# Substitutions in a minibinder against a bacterial DUF4258 domain-containing protein

Target, a DUF4258 domain-containing protein: MAKIGWIEKIRHGFEADSVLYTRHAKIEMETEEFGRIFDNEVYEAVCKGEVIEEYPDDRPYPSVLILGMTTIARPLHIVCAYNADEDMAIVITVYQPDPELWIDFKRRKRS

Starting binder: NRVSEEAFEEARELVQEVIDRFEEEGEDFSNWEVGDRLMSEVHEILDEYLPEDGDRAARARIYKLIGSRVGEQAPMFREAFEQKYERILRRQ

Predicted structure:
Amino acid sequence: MAKIGWIEKIRHGFEADSVLYTRHAKIEMETEEFGRIFDNEVYEAVCKGEVIEEYPDDRPYPSVLILGMTTIARPLHIVCAYNADEDMAIVITVYQPDPELWIDFKRRKRS
Amino acid sequence: NRVSEEAFEEARELVQEVIDRFEEEGEDFSNWEVGDRLMSEVHEILDEYLPEDGDRAARARIYKLIGSRVGEQAPMFREAFEQKYERILRRQ
């Protein structure tokens, strides 16, 4: 099977309420400078989002960077992996991308 | 503020020692569980020397130090981590 199912596996985890947030992710969500990020917003963004970067060398599982919009059009970046043994999505970190650093929230501005 | 800067320097030294130890032990920062353990130790230091209700800029300087040391390898600390703390520092 091709690897193009990462986003689908991650969505399956969220739909089944099988999601692990790292302690780091919860802290970053709580202290987000653009405003606190709530669990339901992460769900909304994952469900309609797209993979914009892949990190195949991340451990213990490969991860992806997802760009998604909440229902009020708030952009979120979500670094997420999938644990196939537990059928579980792992939210490694979440933040709102700064438009000063990202073009269309998808492409890094050159520095 | 001299007291804040002294607390920052102490926290900085301790955090660097933690990172040095993780590196000496061969810890793999591409593994998010390693990053969580690192941050657990860092937060113990920060809670003692640079508490949340104190100097936000000093805490941000520590987080940027972590990003500069391990951020390229670490899923938790990639540019997202530096983006947040750079923004905090710009506003000071």

All structures and binding effects here come from computational prediction, not from laboratory measurement.

## 1. P75L

Assuming the starting binder, the first parent, acquires P75L, the complex is predicted to be far less stable. P75, in helix 4, packs against target D58. The mutant cannot be placed reliably on the target, so its contacts are unknown. Proline's compact, rigid ring may matter here.

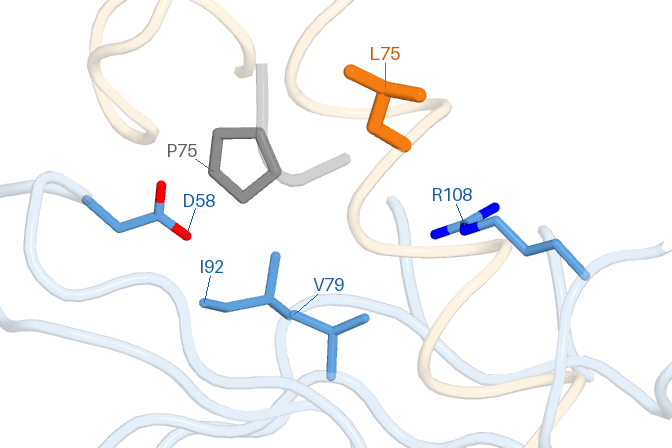
P75L overlaid on the parent's pose near target D58, V79, I92 and R108, with the old side chain gray, the new one orange and target residues blue. Each close-up shows one of several predicted models, with close polar atoms joined by dashes; some don't hold up in repeat predictions, and the text doesn't count them.

## 2. S30Y

The S30Y mutant shows poorer predicted binding. This loop position keeps its backbone hydrogen bond to target R59, and the tyrosine adds packing against target D57. The contacts do not explain the loss.

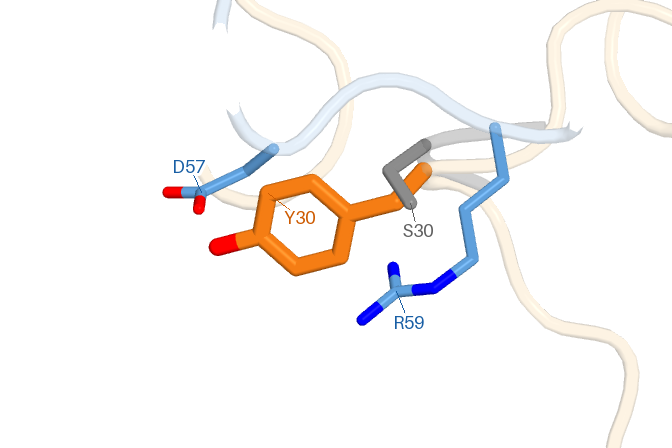
S30Y with target D57 and R59.

## 3. S30Y, H43R, M76L and R90Y

Between this combination and the parent, predicted binding heavily favors the parent. There, S30 bonds to the target R59 backbone and H43, in helix 2, packs on target I27. In helix 4, M76 touches target H24 and I92, while R90 pairs with target E100. The mutant has no dependable pose. S30Y is unfavorable alone, but the larger loss cannot be assigned to any one substitution.

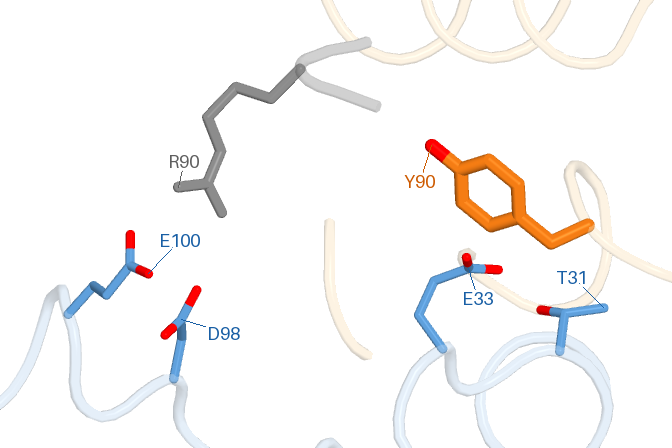
R90Y overlaid on the parent's pose near target T31, E33, D98 and E100.

## 4. A80G

Built from the parent, A80G is predicted to be the stronger binder. A80, in helix 4, packs on target Y95, whereas glycine only grazes target T93 and Y95. Binder D36, M39 and M76 gain packing on target T22, H24 and D58, respectively, while binder Q83 loses some contacts. Removing the methyl group may let the helices settle more closely. This mutant becomes the parent.

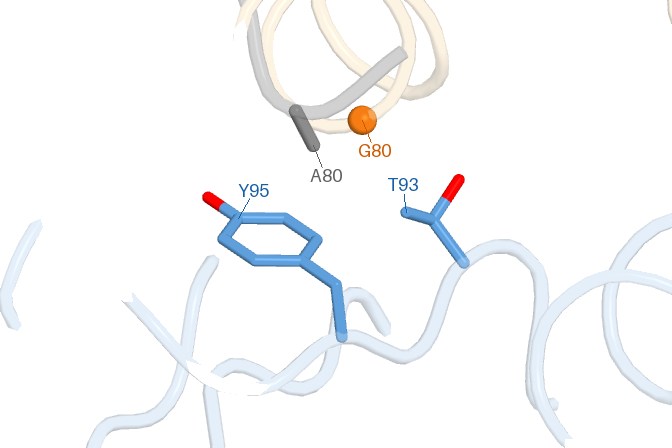
A80G with target T93 and Y95.

## 5. E33D

With E33D, the complex is expected to be less stable. Neither acid at this helix 2 position holds a steady target contact. Aspartate's lower helix propensity is a possible cause, but the interface offers no explanation.

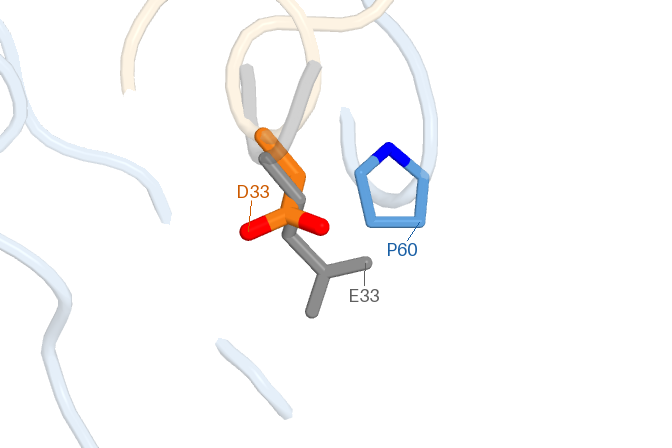
Binder E33D near target P60.

## 6. Q83L

The Q83L mutant shows weaker modelled binding. Q83, in helix 4, packs on target Y95 and hydrogen-bonds to the target D98 backbone. Leucine cannot form that side-chain bond and only brushes target L101 and S111. The pose shifts, and binder R56 loses its salt bridge to target E33. The site appears to prefer a polar tip.

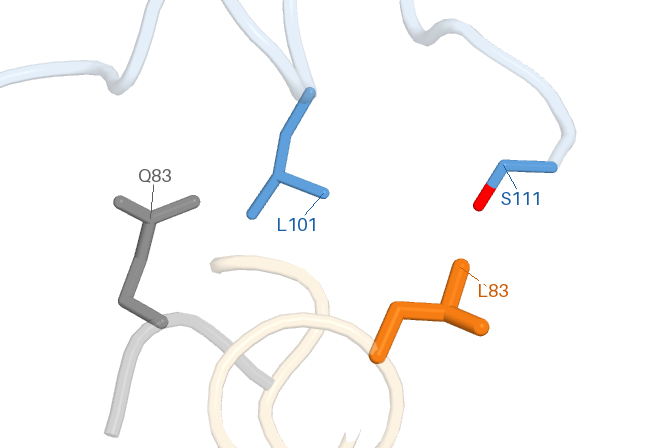
Q83L with target L101 and S111, the old binder overlaid on the new pose.

## 7. E86D

E86D against the parent is roughly a tie in predicted binding, and the parent stays. E86, in helix 4, packs on target L101, while the shorter aspartate makes no lasting contact. Other packing rearranges, and the L101 contact seems dispensable.

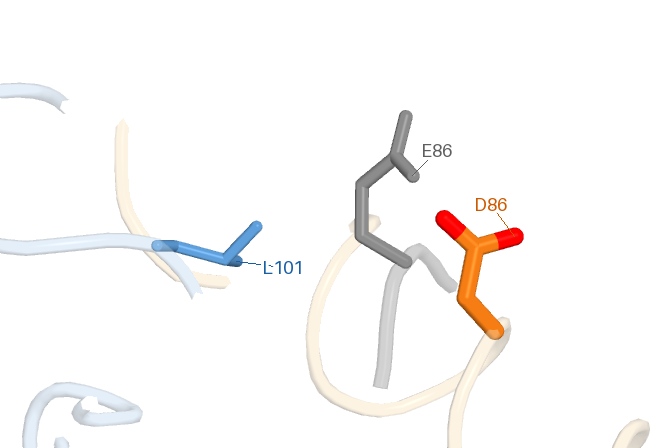
E86D near target L101.

## 8. P75R

Relative to the parent, P75R is the weaker binder in the prediction. P75 now packs on target Y55. Arginine keeps this, adds packing on target D58 and V79, and forms a salt bridge with D58. However, neighboring binder M76 loses its D58 packing and its backbone hydrogen bond to target T93, though it gains contacts with target H24. As with leucine, a larger, more flexible residue may disturb the local fit.

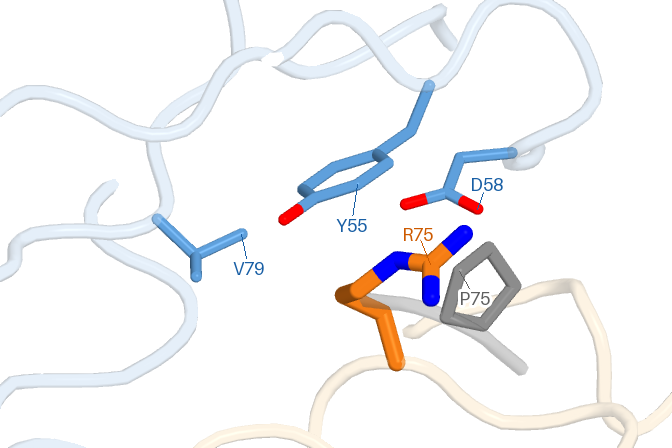
P75R with target Y55, D58 and V79.

## 9. F81N

If the binder takes F81N, the computed complex is much less stable. F81, in helix 4, makes only glancing contact with target H24, as does asparagine with target H24 and E28. Binder M76 again loses its bond to target T93. So little direct contact hardly accounts for the drop, and the ring may instead support the binder's own core.

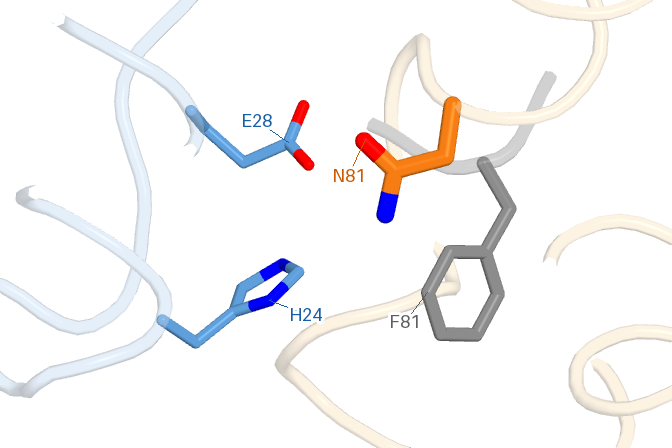
F81N with target H24 and E28.

## 10. E86L

The E86L mutant shows essentially unchanged predicted binding and is not carried forward. Leucine packs on target L101 just as glutamate does. Together with E86D, this suggests that neither charge nor this contact matters much here.

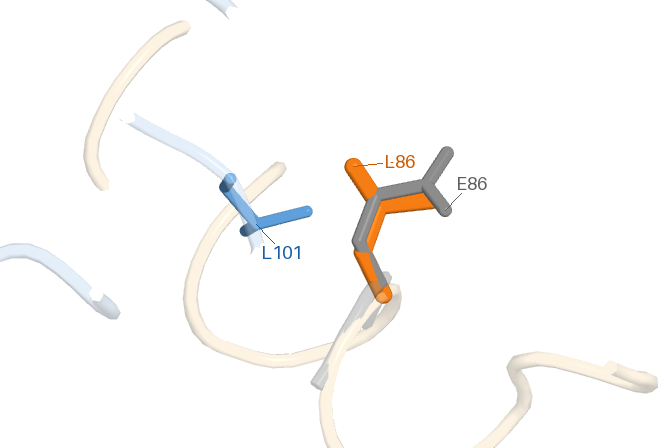
E86L with target L101.

## 11. K84N

Comparing K84N with the parent, the predicted advantage goes to the parent by a wide margin. K84, in helix 4, forms a salt bridge with target E28 and a hydrogen bond with target T31. Asparagine, shorter and neutral, scarcely reaches E28. Binder R90 and R91 gain salt bridges and R87 loses one, which apparently does not make up for the lysine's reach and charge.

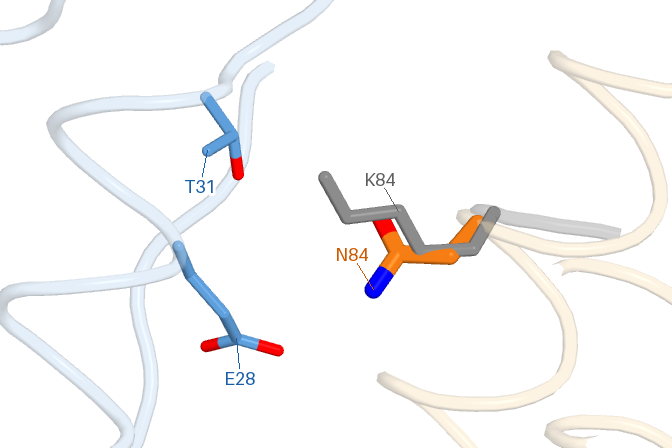
K84N with target E28 and T31.

## 12. F77W

Made from the parent, F77W is expected to bind more weakly. Both rings pack on target H24 and I92 from helix 4. Binder Q83 gains contacts with target Q96 and P97, but binder M76 loses its backbone bond to target T93. The bulkier ring may nudge the adjacent backbone out of place.

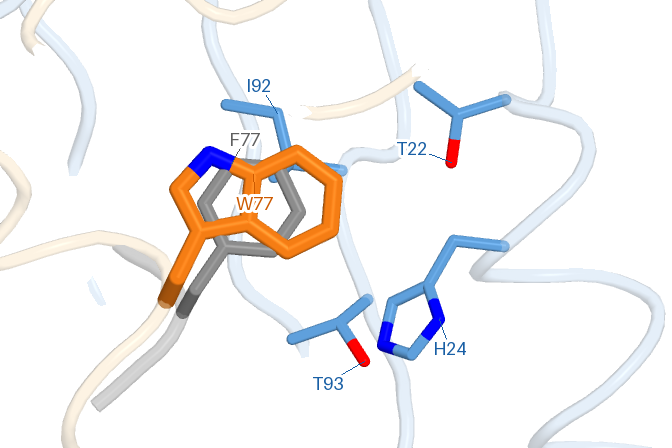
F77W with target T22, H24, I92 and T93.

## 13. E79A

Once the binder carries E79A, the complex is predicted to be more stable. E79, in helix 4, packs on target Y95 and W102 and pairs with target R108, but also lies close to the like-charged target E53. Alanine keeps only the Y95 packing, and binder Q83 gains packing on target P97. Relief from repulsion or crowding plausibly outweighs the lost salt bridge. This mutant becomes the parent.

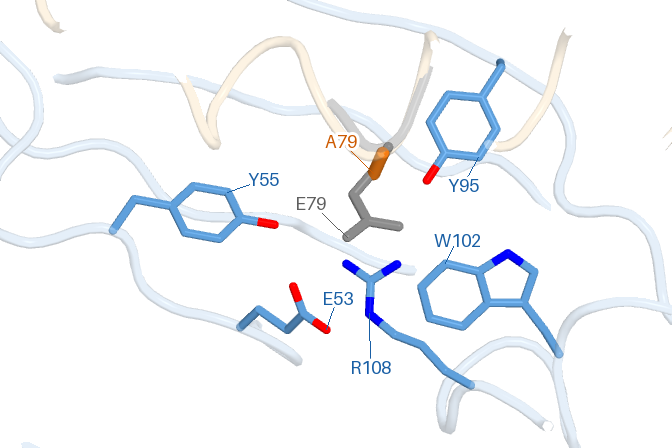
E79A with target E53, Y55, Y95, W102 and R108.

## 14. D53G, M76S, E82R and Q83E

This combined mutant shows better predicted binding. Loop position 53 has no steady target contact before or after. In helix 4, S76 keeps methionine's packing on target I92 and hydrogen-bonds to target D58, though the bond to target T93 is gone. E82R replaces a salt bridge to target R108 with packing that brings like charges together. E83 retains glutamine's packing on target Y95 and P97 and adds hydrogen bonds to target W102 and the D98 backbone.

Binder H43, R87 and R91 also gain polar contacts with target H24, Q96 and D98, respectively. The new bonds may explain the gain, but no substitution is tested alone. All four pass into the new parent.

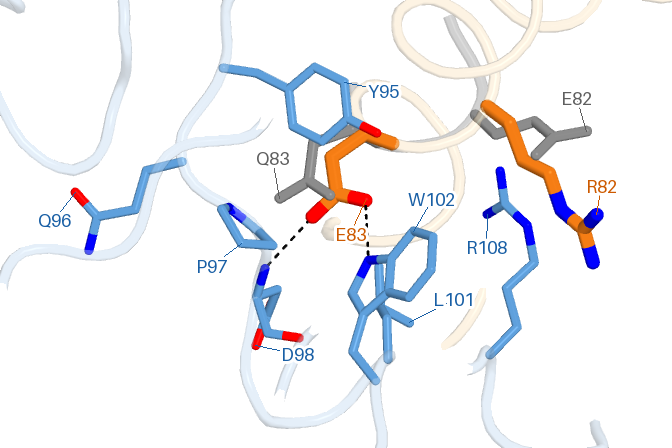
Q83E and E82R with target Y95, P97, D98, W102 and R108.

## 15. W32S

W32S versus the parent strongly favors the parent in modelled binding. W32, in helix 2, packs on target R59, P60, I90 and I92. Serine keeps the backbone bond to R59 and adds another hydrogen bond there, but packs only on I92. This largely nonpolar patch probably needs a broad side chain to cover it.

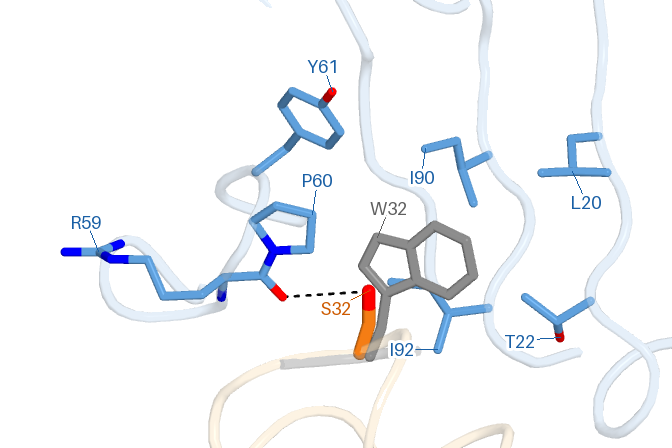
W32S with target R59, P60, I90 and I92.

## 16. A79P

Derived from the parent, A79P is predicted to be a far weaker binder. A79 packs on target Y95, whereas proline only skims target Y55, Y95 and R108. Binder R82 loses its packing on target R108, and binder R87 loses its bonds to target E32 and Q96. Proline lacks a backbone NH and likely distorts helix 4.

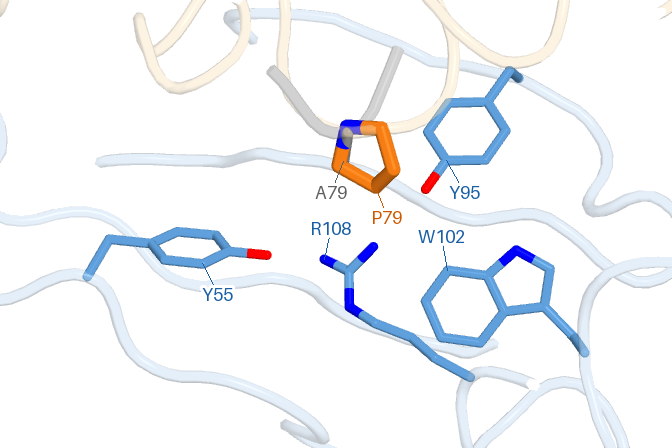
A79P with target Y55, Y95, W102 and R108.

## The resulting design

The best design is mutant 14, carrying D53G, M76S, E79A, A80G, E82R and Q83E. It is predicted to bind far better than the starting binder, with a confidently modelled interface.

Final binder: NRVSEEAFEEARELVQEVIDRFEEEGEDFSNWEVGDRLMSEVHEILDEYLPEGGDRAARARIYKLIGSRVGEQAPSFRAGFREKYERILRRQ

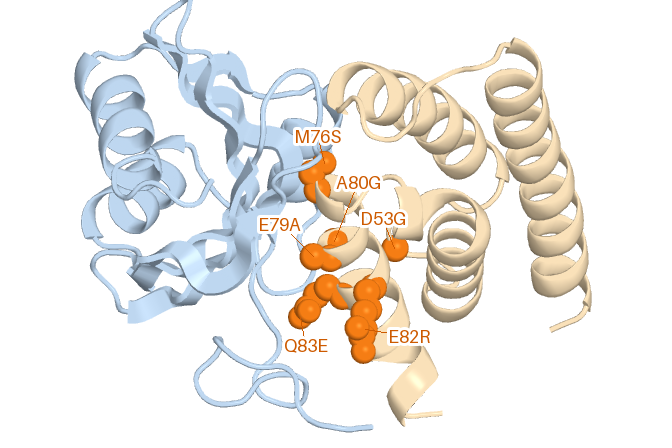
The final complex, with the target pale blue, the binder pale orange and side chains that differ from the start as orange spheres.

## What this target wants from a binder

The predictions favor an interface carried by helices 2 and 4. Binder position 32 wants a large aromatic over target P60, I90 and I92, with its backbone bonded to target R59. Binder D36, M39 and H43 line target T22, R23, H24 and I27 between them.

Along helix 4, the predictions favor proline at 75 and phenylalanine at 77, against target Y55, H24 and I92. Near target Y95 they favor small residues, alanine at 79 and glycine at 80. Position 83 suits a polar side chain that can reach the target D98 backbone, while E83 and S76 have support only as part of a combination. F81 and K84 are worth keeping, although neither holds a steady contact in the final model. Position 86 tolerates both substitutions tried.

The predictions argue against enlarging positions 30, 75 or 77, shrinking 32, shortening the acid at 33, placing asparagine at 81 or 84, making 83 hydrophobic, or putting an acid or proline at 79. An added contact or salt bridge does not by itself improve predicted binding.